Engineer: The target is the ribosome maturation factor RimM from Cryomorphaceae: MIISKDNCFQLGYISKTQGFKGGLIAFFDVDDTRKYAKLGHILVELNGVLTPFFLETVNLKDKNFVHLKIEGVDNQDAANELAGNDIYLPLEDLPKLKDDAYYLHDLIGMTVIDATQGEVGIVEKVLDYNNNPLLQVMQNTDEILIPLIDNFVKQVDKKAKTIHIDVPEDLLDINKA

The starting minibinder is: VPPPTPEEIARDREFGRIFARILRERYPGLARDYGPREQARAFDEVIELAERELAERLARRRQ

Analyst: All structures here are computer models, and the effects on binding are predicted from them, not measured.

Engineer: How does binding shift, if at all, with A31Q in the binder?

Analyst: It is predicted to shift downward. A31 sits in the loop between the binder's two helices and rests against the target's Q136. Glutamine lies against the target's E143 instead, and a longer polar side chain may suit this spot less well. The starting design remains the running best.

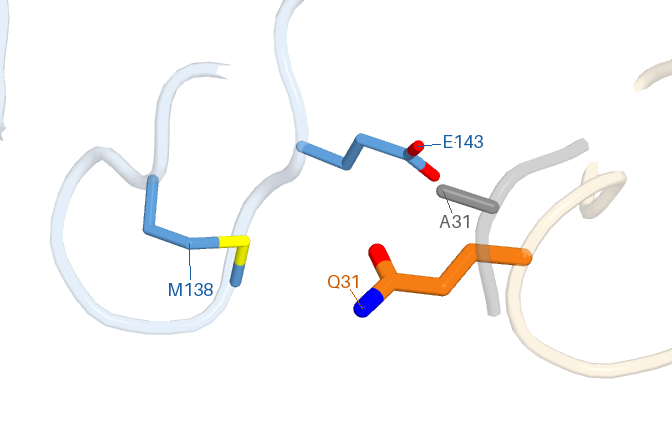
A31Q near the target's M138 and E143, with the old side chain gray, the new one orange and target residues blue. The close-ups each come from a single predicted structure, whose polar contacts are dashed; only those that persist from model to model count as bonds in the text.

Engineer: Do R17L, A31I and D44E together give a gain in affinity?

Analyst: No, they reduce predicted affinity, so none is kept. In the running best, R17 on the first helix lies against the target's P168 and D170, A31 meets its Q136, and D44 on the second helix hydrogen-bonds to its N130. The variant has no reliable placement, so the cause is unclear.

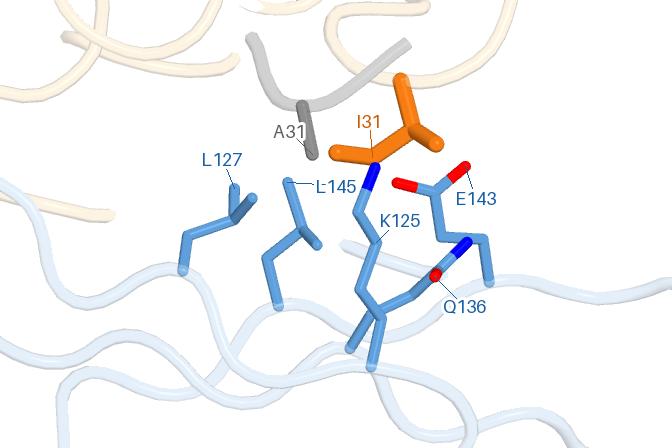
A31I, with the target's L127, Q136, E143 and L145.

Engineer: Are L23A, R24F and A31E likely to be harmful to binding?

Analyst: Yes, likely very harmful, and they are dropped. L23 normally covers the target's L145, and R24 hydrogen-bonds to the backbone of its D170. The variant's position is uncertain, but alanine offers less nonpolar surface, phenylalanine cannot make that bond, and E31 could bring a negative charge near the target's E143. Any of these might contribute.

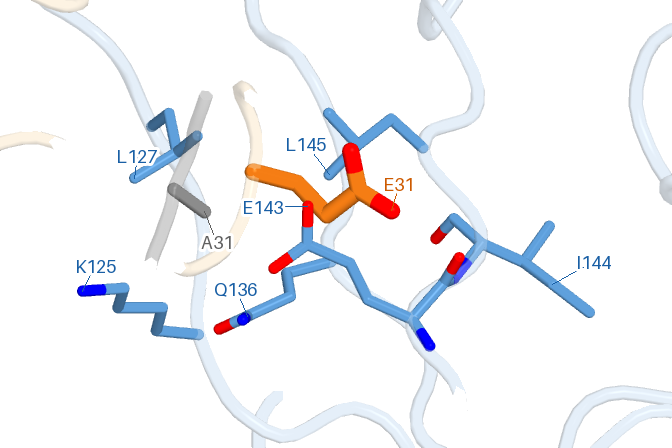
A31E laid onto the earlier pose, near the target's Q136, E143 and L145.

Engineer: How would binding shift if the binder took on E48G?

Analyst: It would probably not shift much. Position 48 on the second helix makes no lasting contact with the target as either residue. Glycine generally destabilizes helices, but no clear cost shows here. The running best is unchanged.

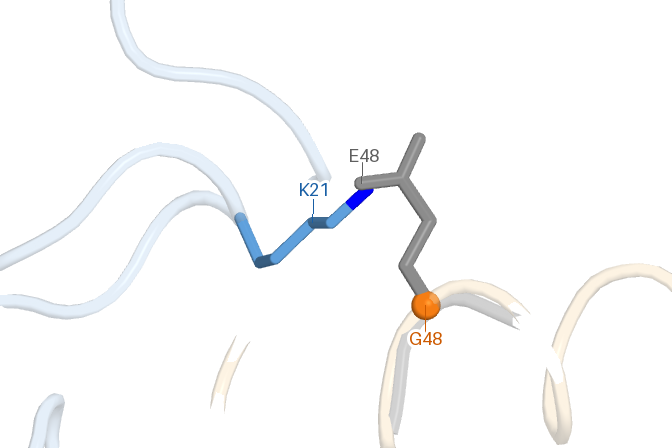
E48G, with the target's K21.

Engineer: Tell me whether the E38R variant gains or loses affinity.

Analyst: Neither; predicted affinity is about the same. This reverses a charge on the second helix, but neither side chain engages the target consistently, which probably explains the indifference. E38 stays.

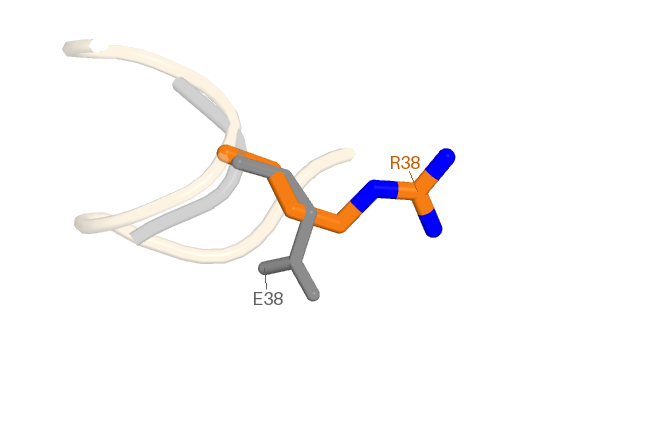
E38R, with no target residue close enough to be drawn.

Engineer: Good or bad for binding: F19H with A40S?

Analyst: Very bad, by prediction, and neither is adopted. F19 on the first helix sits on a hydrophobic patch formed by the target's L134, P147 and L171, while A40 on the second touches its Y129. The variant finds no convincing pose. Both mutations add polarity at nonpolar contacts, a plausible cause, though their effects cannot be separated.

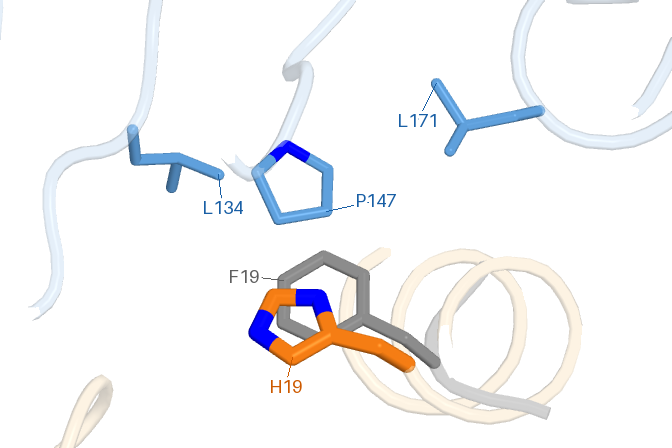
F19H, with the target's L134, P147 and L171.

Engineer: What happens to binding with D12F, F15A and D44E?

Analyst: The prediction shifts sharply downward, so the running best stands. D12 on the first helix hydrogen-bonds to the target's N151, both D12 and F15 lean on its I149, and D44 bonds to its N130. The new contacts are uncertain. Phenylalanine cannot replace the aspartate's hydrogen bond, and alanine would leave I149 less covered, so either could matter, as could the longer acid at 44.

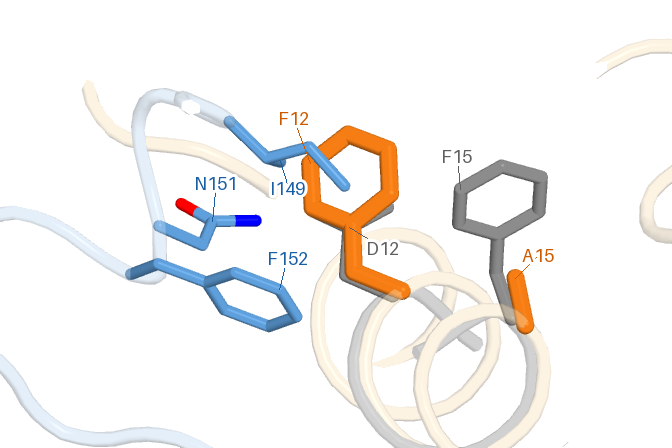
D12F and F15A laid onto the earlier pose, beside the target's I149, N151 and F152.

Engineer: Is R13M with F43Y a gain-of-affinity combination?

Analyst: No, computed affinity is essentially unchanged, and neither is kept. R13 forms a salt bridge with the target's D166 and hydrogen bonds to the backbone of its D166 and V167. Methionine gives these up but still lies along that stretch through P168. On the second helix, F43 contacts the target's N132, P133 and L134, whereas tyrosine contacts L127 and L134. The binder's R24 also approaches the like-charged target residue K176. Either R13's polar bonds are dispensable or other changes offset their loss.

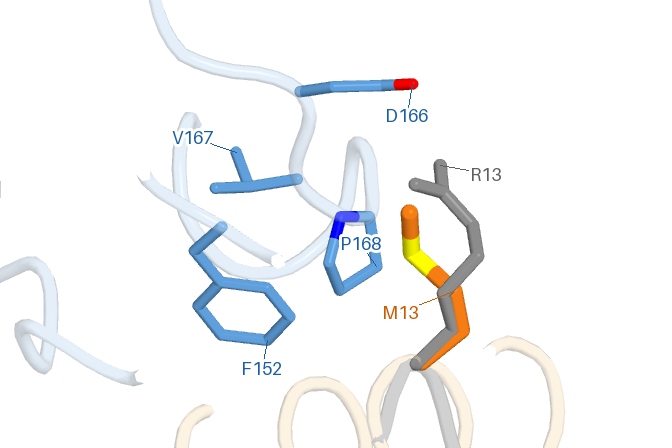
R13M with the old binder laid onto the new pose, near the target's D166, V167 and P168.

Engineer: Are G16L, Q39W and E51Q likely to hurt binding?

Analyst: Yes, likely a great deal, so they are discarded. G16 on the first helix just grazes the target's F152, P168 and L171, and leucine may not fit there. Q39 hydrogen-bonds to the target's Y129, an arrangement bulky tryptophan could disrupt. E51 has no regular partner on the target. With no dependable model of this complex, those remain guesses.

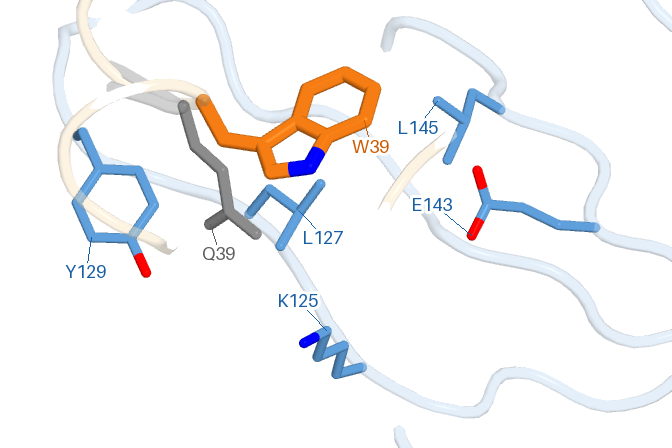
Q39W laid onto the earlier pose, with the target's L127, Y129 and L145.

Engineer: How would binding respond to R17N, A20F and A40Y?

Analyst: It would probably stay about level, although the binder docks differently. N17 loses arginine's contact with the target's D170 and only brushes P168. F20 keeps alanine's target partners, D170 and L171, and adds I174. Y40 extends beyond the target's Y129 to L127 and L134. The added aromatic contacts bring no net gain, and the running best stays.

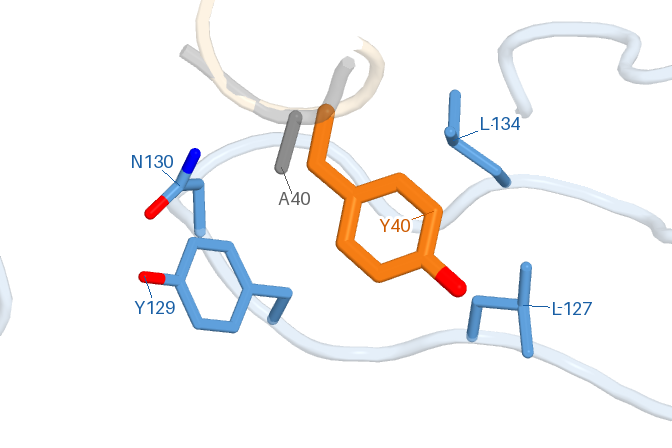
A40Y with the old binder laid onto the new pose, among the target's L127, Y129, N130 and L134.

Engineer: Does the variant with L30N and I47N gain or lose affinity?

Analyst: It gains predicted affinity and becomes the running best. In the binder's loop, L30 only skims the target's L134, E143 and L145, whereas asparagine settles against E143. A small polar residue may suit this strand better than a loosely placed leucine. Position 47 on the second helix touches the target's N132 before and after. Both mutations go forward, with the credit unresolved.

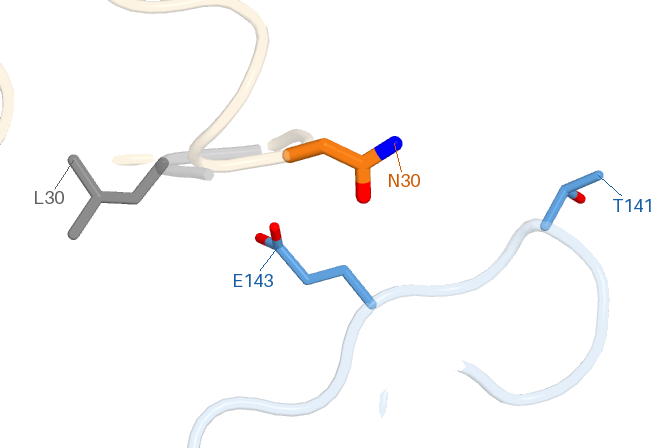
L30N with the old binder laid onto the new pose, beside the target's T141 and E143.

Engineer: Good or bad for binding: F19S?

Analyst: Very bad in the predictions, so F19 stays. Its ring lies on the target's L134 and P147, and with serine the binder cannot be placed reliably. A small polar side chain probably leaves that hydrophobic patch uncovered. This agrees with the F19H design, and here the loss belongs to position 19 alone.

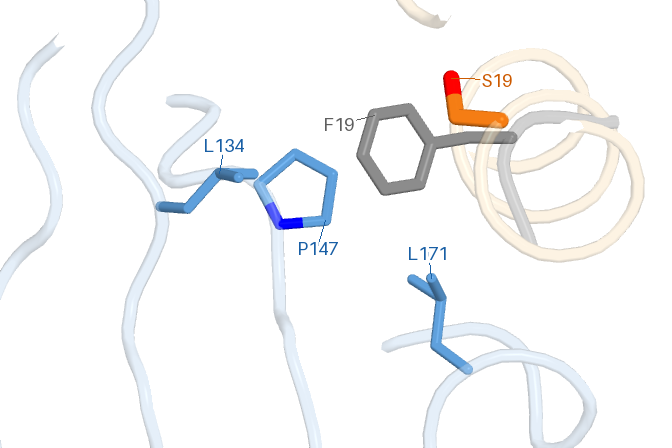
F19S laid onto the earlier pose, facing the target's L134, P147 and L171.

Engineer: Which way does binding move with A20I and A31I?

Analyst: Steeply downward, as modelled, and both are left behind. I20 loses alanine's contact with the target's D170, keeps L171, and reaches L145, P147, I174 and N175. I31 retains the backbone hydrogen bond that A31 now makes to the target's E143 and adds L145. Elsewhere the binder's I9, R13 and R17 gain contacts, but its P4 and D12 no longer rest on the target's N151, nor F15 on I149. The first helix seems to be reseated, perhaps at a cost exceeding the new packing.

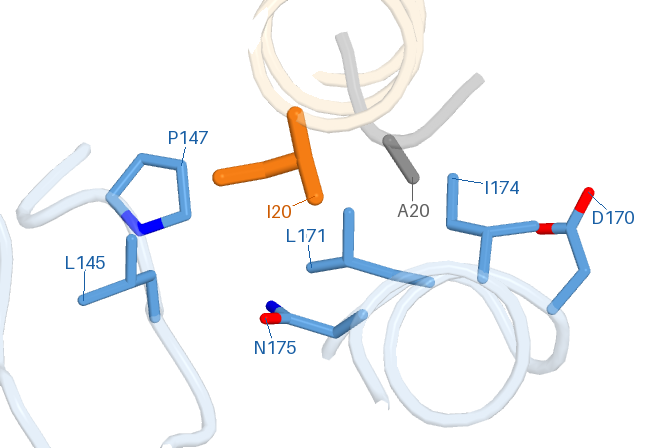
A20I, with the target's L145, P147, D170, L171, I174 and N175.

Engineer: Is A31L a gain-of-affinity mutation?

Analyst: Yes, predicted affinity improves, making this the running best. Leucine keeps the backbone bond to the target's E143 and adds nonpolar contact with L145. The binder's N30 now hydrogen-bonds to the backbone of the target's T141 and E143, and its R32 meets M138, although F43 loses touch with L127 and L145. Leucine seems to help seat the whole loop. Isoleucine also reaches L145, but always comes with other mutations, so the two cannot be compared directly.

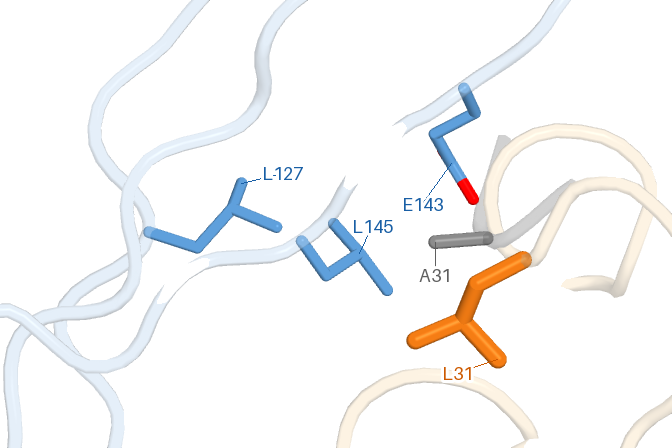
A31L, with the target's L127, E143 and L145.

Engineer: Should I expect R17L, L23N and N30H to harm binding?

Analyst: Yes, the expected harm is large, and none is retained. L17 keeps arginine's contacts with the target's P168 and D170. N23 hardly reaches the target's L145, which leucine covers. H30 still touches the target's E143 but lacks asparagine's bonds to the T141 and E143 backbone. The binder's R13 also stops resting on V167. The losses at 23 and 30 look the likeliest causes, though neither is isolated.

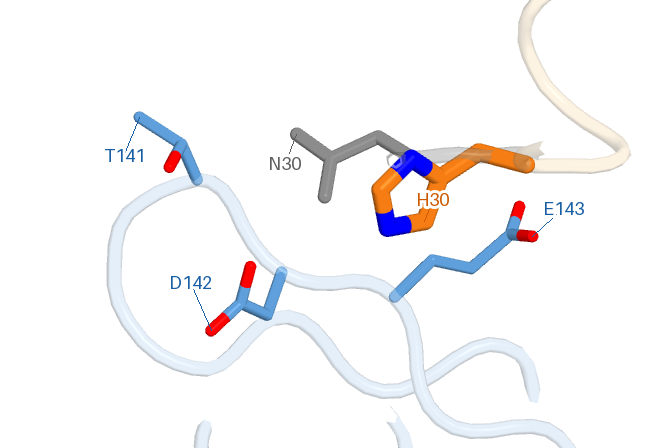
N30H, beside the target's T141, D142 and E143.

Engineer: How would binding shift if the binder took on D12N and L31F?

Analyst: It would likely weaken greatly, so the running best holds. The binder adopts another pose. N12 loses the hydrogen bond to the target's N151 and the contact with I149, only brushing N151 and K154. F31 leaves the target's E143 and L145 for I174. The ring may fit the loop's site poorly, or the aspartate may be needed to hold the first helix.

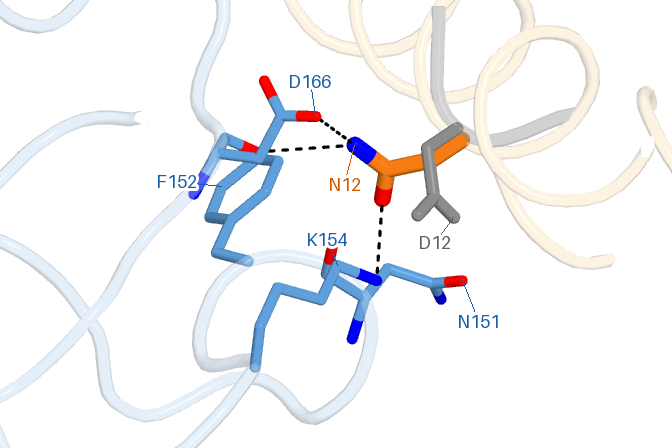
D12N with the old binder laid onto the new pose, near the target's N151 and K154.

Engineer: Tell me whether A10E, F43I and N47I together gain or lose affinity.

Analyst: They gain affinity in the prediction, and all are kept. Position 10 on the first helix has no persistent target contact either way. I43 keeps phenylalanine's contacts with the target's Y129 and L134 and trades N132 for L127. Restoring I47 firms up a marginal contact with N132, and the binder's F19 regains the target's L171. Closer nonpolar packing may explain the gain, but no single mutation can claim it.

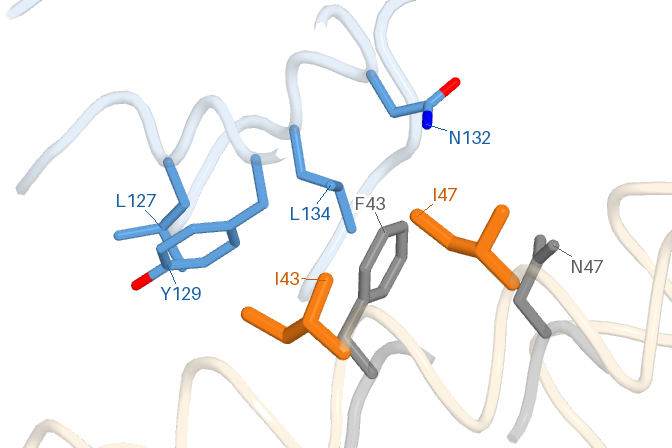
F43I and N47I, with the target's L127, Y129, N132 and L134.

Engineer: Which design is best overall?

Analyst: That last one, which differs from the start by A10E, L30N, A31L and F43I. It is predicted to bind far better, with a confidently modelled interface: VPPPTPEEIERDREFGRIFARILRERYPGNLRDYGPREQARAIDEVIELAERELAERLARRRQ

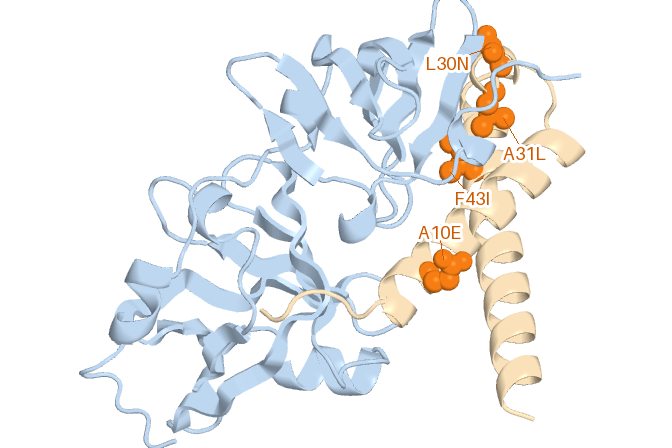
The final complex, with the target pale blue, the binder pale orange and side chains that differ from the start as orange spheres.

Engineer: What does this target want from a binder?

Analyst: The predictions favor nonpolar cover for the target's L127, L134, L145, P147, I149 and L171. The binder supplies it with phenylalanines at 15 and 19, alanine at 20, leucines at 23 and 31, and isoleucine at 43. F19 and L31 have the clearest support, since each position is changed on its own.

Around that core, they favor polar partners: binder D12 for the target's N151, and binder N30 for the backbone of its T141 and E143. The binder's R13, R24 and R32 form salt bridges with the target's D166, D173 and E124, respectively, although R13's appears replaceable.

They disfavor polar residues at binder position 19 and glutamine at 31. Less certainly, because the mutations come in groups, they argue against shrinking 15 or 23, replacing D12 or N30, and adding bulk at 16 or 39. The mutations at 38 and 48, which lack steady target contact, offer no predicted gain.